Side-chain swaps in a minibinder against an NlpC/P60 peptidase

An arginine on a target loop stood out at this site, with acidic binder side chains pairing with its charge and a leucine lying against it. The target was a putative phage cell wall peptidase of the NlpC/P60 family from Pseudomonadota, possibly one domain of it, and the binder was a helical protein of 75 residues. All structures and outcomes here were computed predictions, not measurements.

Target sequence: MSARIVAEARGWIGTPYRHGTSAKGAGCDCLGLVRGVWRALEGAEPEAVPPYARHEPGAGETLRDAALRHLREIPPREAKPGDLLLFRLRPNTPARHLGLLSGPASFIHAYEGHGVVESPLGPPWQRRIVAAFALTERIG

Starting binder sequence: GLSEEERDRVSEEEKREAREAFSREFRRRVAALRRRKGDRVTVRDIDRIWHELMAEAMNEADDEELKILENLFFR

Predicted complex (target, then binder):
């Protein structure tokens, strides 16, 4: 099950970054990547995602709340390849970045200027993980 | 105090300047690698340079610099 999620996510590598989108090979943002993988394997997304601005303020923890509606939260150290990682980039701001664990020390995510990539899960990323969610249980 | 929107705002000029500086350093490192390896430079090599530069930026940045990075690359 982990392998199916990771394989699908790897198929998105090279998809250009496009805010608010989820189109394999054509454009996605970090949420769009997760939505696309979910859609490919389940046939539908867990809920509709309304349009959102890149700089929309005061949204609170909307990504975390959405993940909790559909997925079991797990300790980050218990995450398996295919599971969802949530990152907070700056202290005292909402956690807004998502990725999918792909190996013991790697994850797949999207960022502007480089698109969907598989990155080392090194210290700057590791210390920014604020939650993990068992996508491998939900899809698999 | 300032609203969350006002605290999180980054001017278009700040974004442009930071993007140019980041791109310049990235291109500089790629050029240096090409001088060393020539035709043997791979996509994985280029990705490694990007990841290293991003990791350095995230490690070294103060809160204002992280705000700019987030606005440029993660929103």
């Amino acid at each position: 099950m982990s392998a199916r999620i990771v394989a699908e996510a790897r198929g998105w590598i090279g998809t250009p970054y496009r805010h608010g989108t989820s189109a394999k090979g054509a454009g996605c943002d970090c949420l769009g990547l997760v939505r696309g993988v979910w859609r490919a394997l389940e046939g539908a997304e867990p809920e509709a995602v309304p349009p959102y601005a890149r700089h929309e303020p005061g949204a609170g923890e909307t990504l975390r709340d959405a993940a909790l509606r559909h997925l079991r939260e797990i300790p980050p150290r218990e995450a398996k390849p295919g599971d969802l990682l949530l990152f907070r980039l700056r202290p005292n701001t909402p956690a807004r970045h998502l990725g999918l664990l792909s190996g013991p020390a790697s994850f797949i995510h999207a960022y502007e200027g480089h698109g969907v990539v598989e990155s080392p899960l090194g210290p700057p990323w590791q210390r920014r993980i604020v939650a993990a969610f068992a996508l491998t249980e939900r899809i698999g | 105090g300032l609203s969350e929107e006002e605290r999180d705002r980054v001017s278009e000029e700040e974004k442009r300047e930071a993007r140019e500086a980041f791109s310049r350093e990235f291109r500089r490192r790629v050029a240096a690698l090409r001088r060393r390896k020539g035709d043997r430079v791979t996509v994985r090599d280029i990705d490694r340079i990007w990841h290293e530069l991003m990791a350095e930026a995230m490690n070294e940045a103060d809160d204002e610099e992280l705000k700019i990075l987030e606005n440029l690359f993660f929103r």

Each mutant was compared with the reference, the best design up to that point. The first was Leu66→Gln + Phe73→Tyr, in the binder's fourth helix. Leu66 lay against that target arginine, Arg90, and Phe73 shared a backbone hydrogen bond with target Glu112. The mutant ranked far lower and could not be placed reliably. A polar amide may have weakened the packing at Arg90, but the tyrosine could also have been responsible.

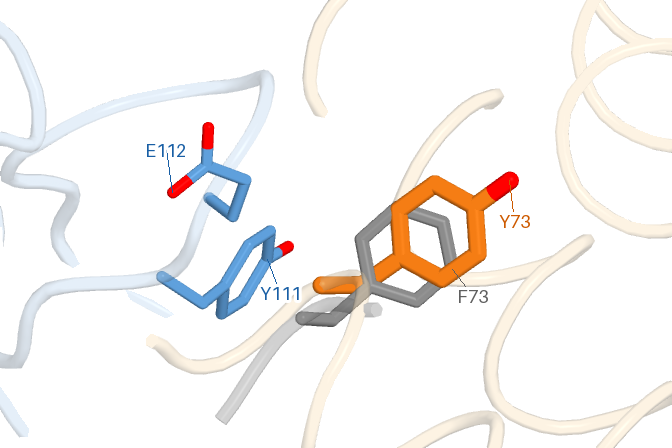
Phe73→Tyr laid onto the earlier pose, with the old side chain gray, the new one orange, and target Tyr111 and Glu112 blue. Here and below, any dashes link polar atoms that lie close in one sampled model; the text goes by what most predictions agree on, which may be fewer bonds.

Trp50→Phe + Asn59→Gln changed the third helix. Trp50 rested on target Tyr111, Gly113 and His114, while Asn59 touched target Pro124 and hydrogen-bonded to Arg127. The modelled interface improved, and this became the reference. Phe50 kept Tyr111 and His114, Gln59 only grazed its partners, and binder His51 gained a hydrogen bond to the backbone of target Pro120. The helix may have settled differently, though neither swap could be credited alone.

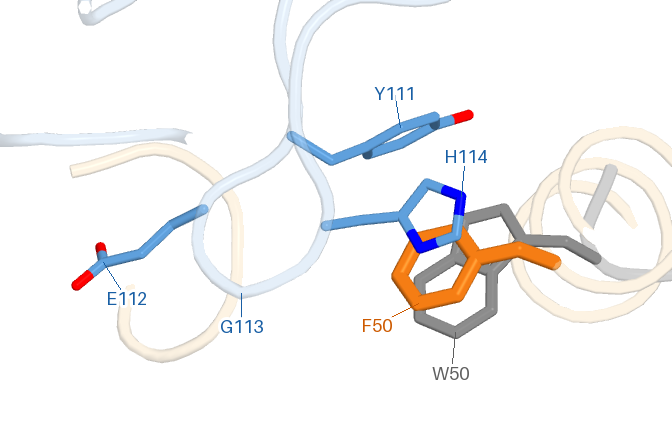
Trp50→Phe beside target Tyr111, Gly113 and His114.

In Phe50→Tyr + Phe74→Asp, the first ring had touched target Tyr111 and His114. The second, on the binder's tail, had nestled among target Leu89, His97, Tyr111 and Trp125. Predicted binding became far less likely, with no dependable pose. A carboxylate in that largely aromatic pocket was the probable cause, although the new hydroxyl may have contributed.

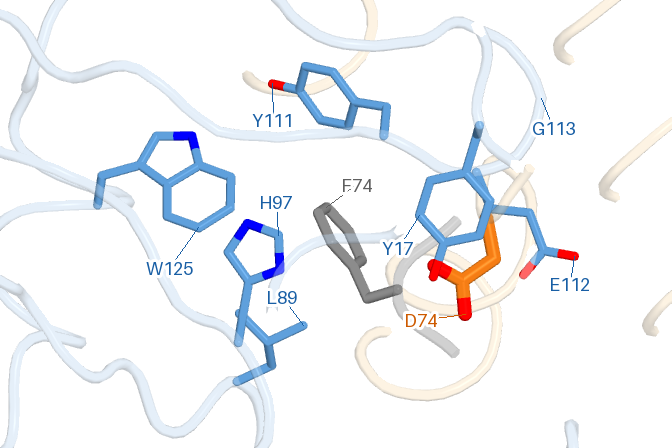
Phe74→Asp on the earlier pose, among target Leu89, His97, Tyr111 and Trp125.

Lys67→Arg + Phe74→Asn replaced the same pocket ring and a lysine lying against target Arg90. This mutant fell far down the ranking, its placement uncertain. Since arginine preserved the charge, the likelier fault was that asparagine, although neutral, was too small and polar for the pocket.

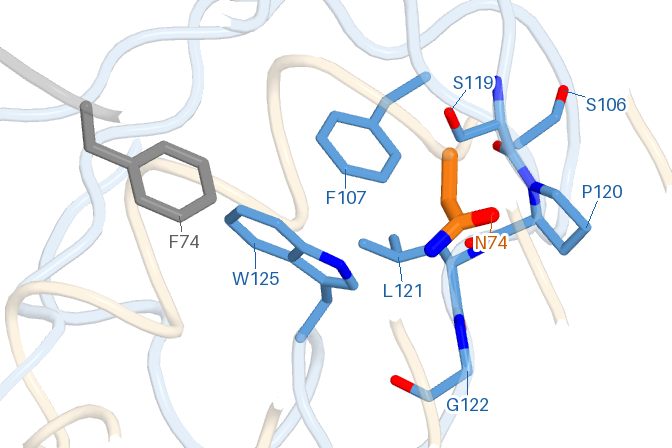
Phe74→Asn on the earlier pose, with target Ser119, Pro120 and Trp125.

Met58→Ser shortened a third-helix side chain that covered Pro124, Trp125 and Arg128 on a target helix. The modelled interface deteriorated sharply, and no clear pose remained. Serine presumably offered too little nonpolar surface to cover the proline and tryptophan rings.

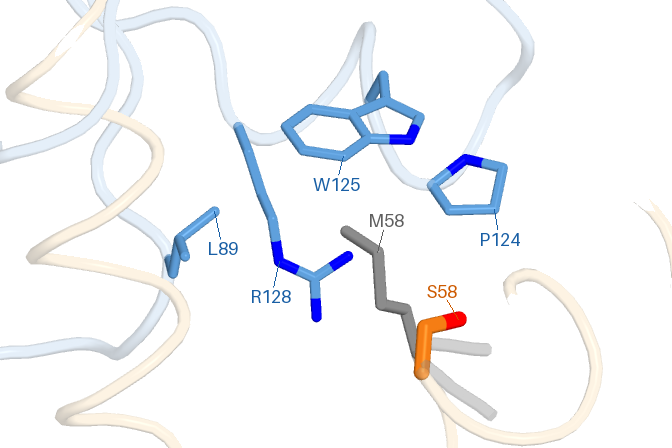
Met58→Ser on the earlier pose, facing target Pro124, Trp125 and Arg128.

Glu5→Met + Leu66→Tyr altered a first-helix contact with target Pro57 and the leucine then touching target Leu89 and Arg90. The pair ranked far below the reference and lacked a reliable pose. Tyrosine may have crowded the target loop, but its effect was not separated from that of methionine.

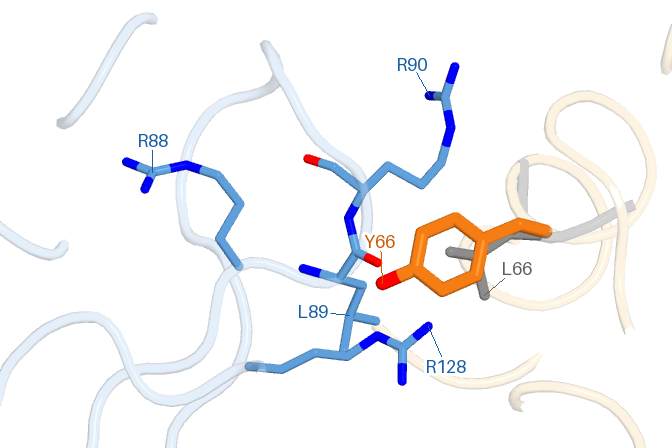
Leu66→Tyr on the earlier pose, near target Leu89 and Arg90.

Phe73→Ile exchanged the residue whose backbone bonded to target Glu112. By the model, this mutant was much less likely to bind, and its position was unresolved. A backbone contact did not explain such dependence on the side chain, though beta-branched isoleucine may have disturbed the end of the helix.

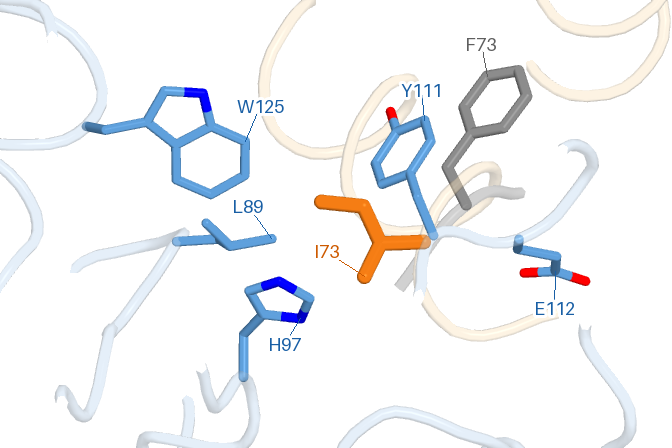
Phe73→Ile with target His97, Tyr111 and Glu112.

Met58→Leu returned to the contact with target Pro124, Trp125 and Arg128. It ranked higher and was carried forward. Leu58 gave up Pro124, kept Trp125 and Arg128, and made a backbone hydrogen bond to Arg128, while binder Gln59 settled against Pro124. The hydrogen bonds from binder Asn71 to target His55 and from binder Phe73 to target Glu112 disappeared, as did a close approach of like charges between binder Arg75 and target Arg96. Leucine plausibly supplied the nonpolar cover that serine lacked, with less flexibility than methionine.

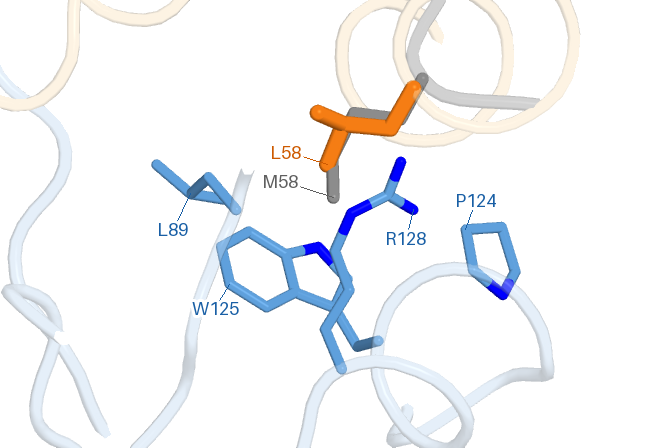
Met58→Leu beside target Pro124, Trp125 and Arg128.

Asp63→Tyr replaced a fourth-helix residue that formed a salt bridge with target Arg90. The modelled interface became much poorer, leaving no trustworthy pose. Lost charge pairing, added bulk or both could account for this.

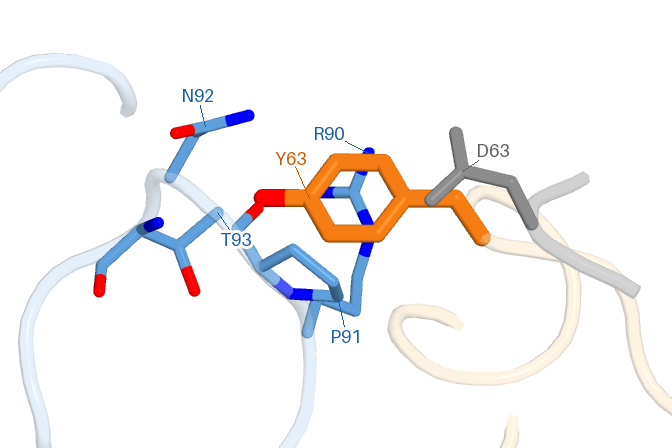
Asp63→Tyr on the earlier pose, by target Arg90, Asn92 and Thr93.

Phe26→Trp + Phe73→Met involved a second-helix ring that brushed target His114 and a ring that now only skimmed target Glu112. The mutant ranked far lower. Trp26 stayed marginal, while Met73 touched target Tyr111 and restored the backbone bond to Glu112. Binder His51 gained target Val117 but lost its Tyr111 packing and its bond to Pro120, and binder Arg75 again approached target Arg96. Those shifts may have outweighed the new contacts.

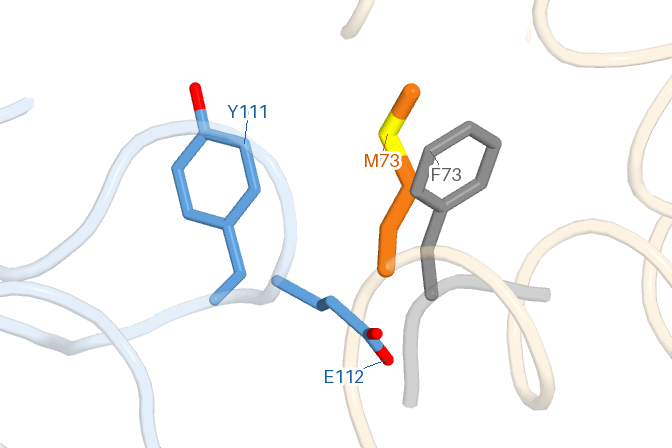
Phe73→Met next to target Tyr111 and Glu112.

Asp47→Phe changed a third-helix residue that hydrogen-bonded to target His114 and lay against Val117. Binding was predicted to be far less likely. Phe47 hardly reached Val117, and binder His51 traded its Tyr111 contacts and Pro120 bond for contacts with target Val117 and the Glu118 backbone. The aspartate's hydrogen bond probably helped align the helix along the target strands.

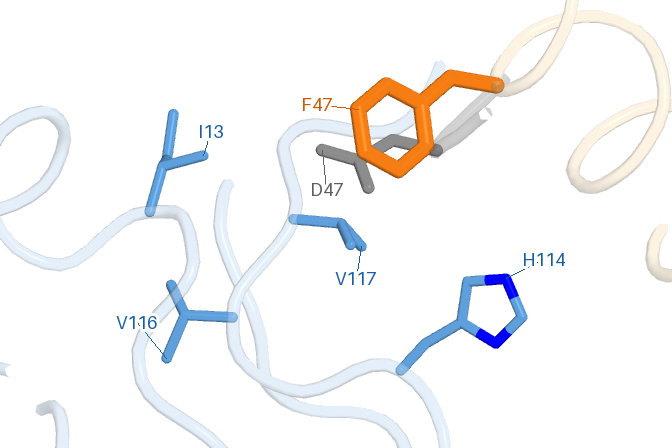
Asp47→Phe near target His114, Val116 and Val117.

Glu70→Lys reversed the charge of a residue that bridged target Arg90 and Arg96. A steep drop in rank followed, with no credible placement. Lysine presumably brought repulsion where glutamate had attracted both arginines.

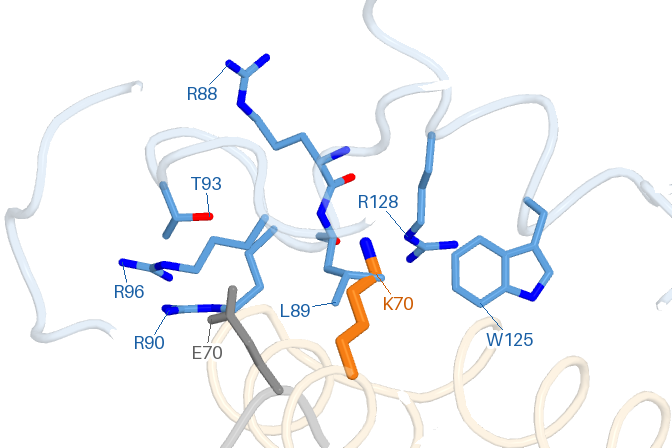
Glu70→Lys on the earlier pose, with target Arg90, Thr93 and Arg96.

Leu72→Lys altered a fourth-helix residue in only glancing contact with target Glu112. The modelled interface deteriorated greatly. Lys72 remained peripheral and formed no salt bridge. Binder His51 lost its bond to target Pro120 and gained Val117, while binder Phe73 regained its bond to Glu112. These small changes did not explain so large a loss.

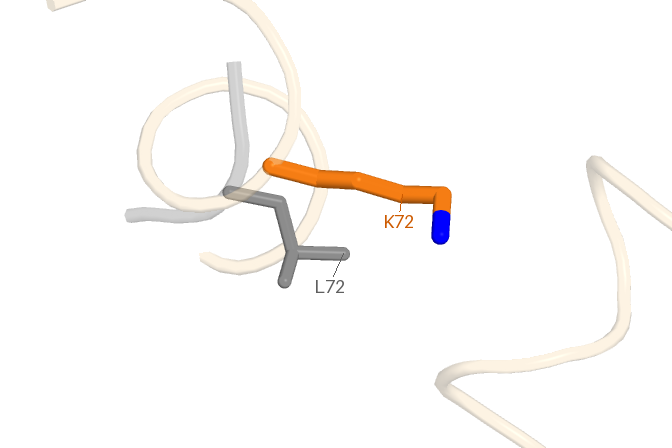
Leu72→Lys, with no target residue close enough to be drawn.

Phe73→Arg put a charge in place of the ring that skimmed target Glu112. It ranked far lower, and the binder found no settled position. Together with the tyrosine, isoleucine and methionine mutants, this suggested a preference for phenylalanine itself, for reasons the contacts did not reveal.

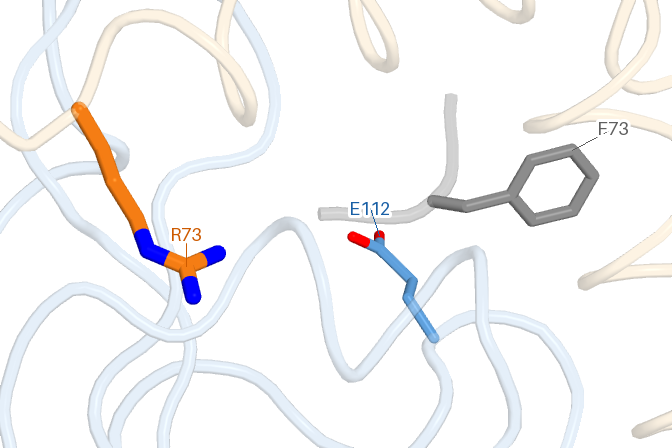
Phe73→Arg on the earlier pose, beside target Glu112.

Phe74→Lys changed only the ring held by target Leu89, His97, Tyr111 and Trp125. The model judged binding much less likely and gave no firm pose. As with aspartate and asparagine, a polar end group seemed a poor substitute for a flat hydrophobic ring.

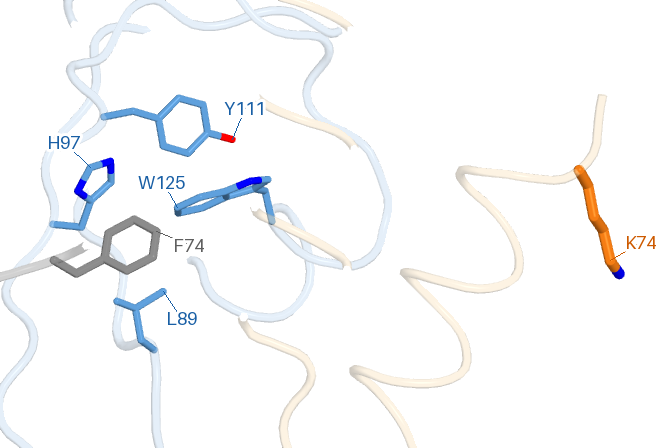
Phe74→Lys on the earlier pose, among target Leu89, His97, Tyr111 and Trp125.

Leu58→Asp + Glu70→Tyr replaced the leucine on target Trp125 and Arg128 and the glutamate paired with target Arg90 and Arg96. The result ranked far beneath the reference, without a reliable pose. Either the lost nonpolar cover or the lost salt bridges might have sufficed.

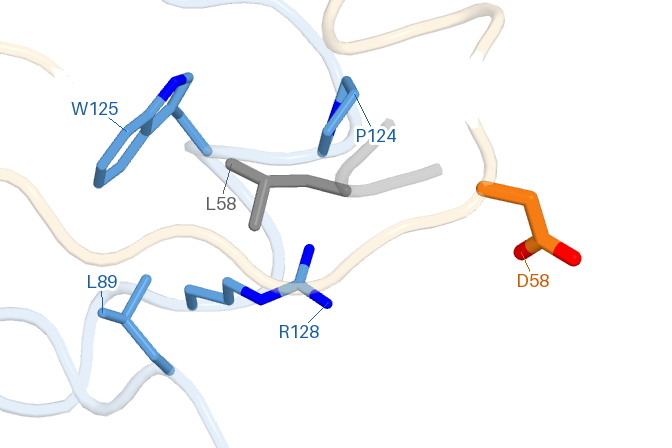
Leu58→Asp on the earlier pose, facing target Trp125 and Arg128.

Leu58→Asp + Gln59→Phe combined the same leucine swap with a change to the glutamine on target Pro124. Here too the modelled interface deteriorated severely and the placement was uncertain. Nearby Arg128 apparently could not compensate for an acid against Trp125, although Phe59 may have shared the blame.

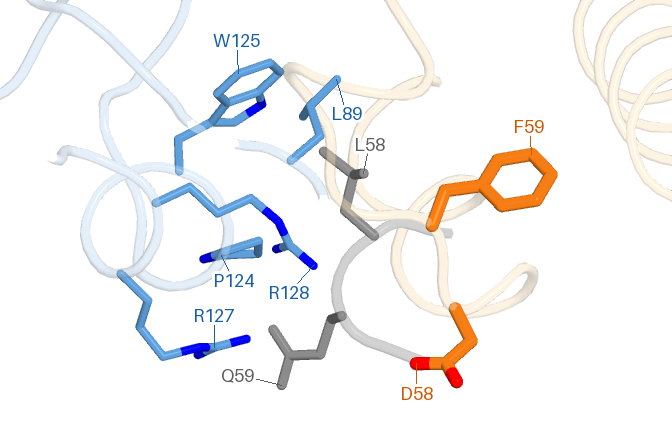
Leu58→Asp + Gln59→Phe on the earlier pose, by target Pro124, Trp125, Arg127 and Arg128.

Phe50→Trp + Leu66→Trp enlarged the ring on target Tyr111 and His114 and the leucine against target Arg90. The mutant was far less likely to bind, by the model, and had no convincing pose. Because the starting design had accommodated Trp50, bulk at position 66 was the stronger suspect.

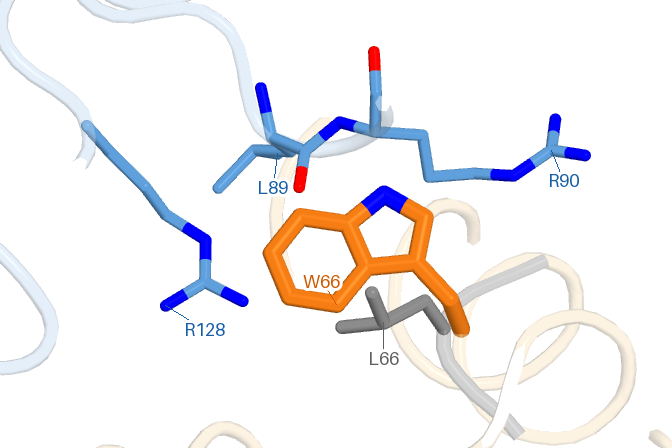
Leu66→Trp on the earlier pose, near target Leu89, Arg90 and Arg128.

Phe50→Trp + Leu72→Val enlarged the same ring on target Tyr111 and His114 and shortened the leucine that grazed target Glu112. It ranked higher and became the reference. Trp50 recovered target Gly113, while Val72 stayed peripheral. Binder Leu58 reached target Leu89, and binder Glu70 gained a hydrogen bond to target Thr93. A closer overall fit was plausible, but neither swap was tested alone, and an earlier gain had accompanied the opposite change at position 50.

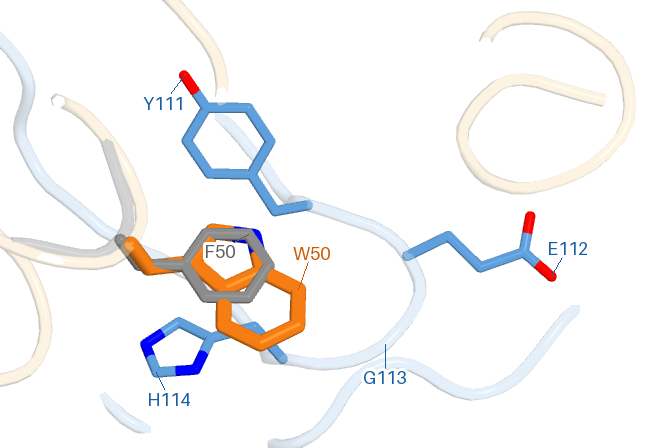
Phe50→Trp against target Tyr111, Gly113 and His114.

That mutant was the best overall, ranking far above the start with a confidently predicted interface. With position 50 back to tryptophan, its net changes were Met58→Leu + Asn59→Gln + Leu72→Val.

Final binder sequence: GLSEEERDRVSEEEKREAREAFSREFRRRVAALRRRKGDRVTVRDIDRIWHELMAEALQEADDEELKILENVFFR

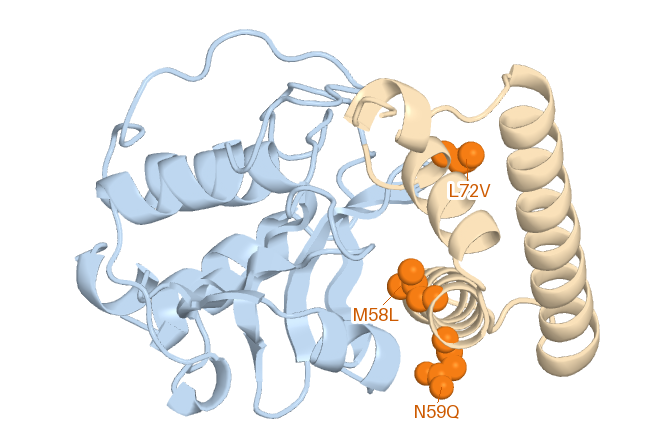
The whole final complex, with the target pale blue, the binder pale orange and side chains that differ from the start as orange spheres.

The predictions favored a binder with hydrophobic anchors: Phe74 in the pocket of target Leu89, His97, Tyr111 and Trp125, Leu58 against target Trp125 and Arg128, and tryptophan or phenylalanine at position 50 over target Tyr111 and His114. Around target Arg90 they favored a compact leucine at binder position 66 and acids at 70 and 63, although the Asp63 salt bridge was absent from the final model. Along the target strands, the best design kept hydrogen bonds from binder Asp47 to His114 and from binder His51 to Tyr111, Ser119 and the Pro120 backbone.

The predictions disfavored polar or charged residues at binder positions 58 and 74, lysine at 70 or 72, and aromatic rings in place of Asp47 or Asp63. Polar or bulky replacements for Leu66 also fared poorly, though these were seen only in paired swaps. Phe73 was best left in place despite its sparse contacts.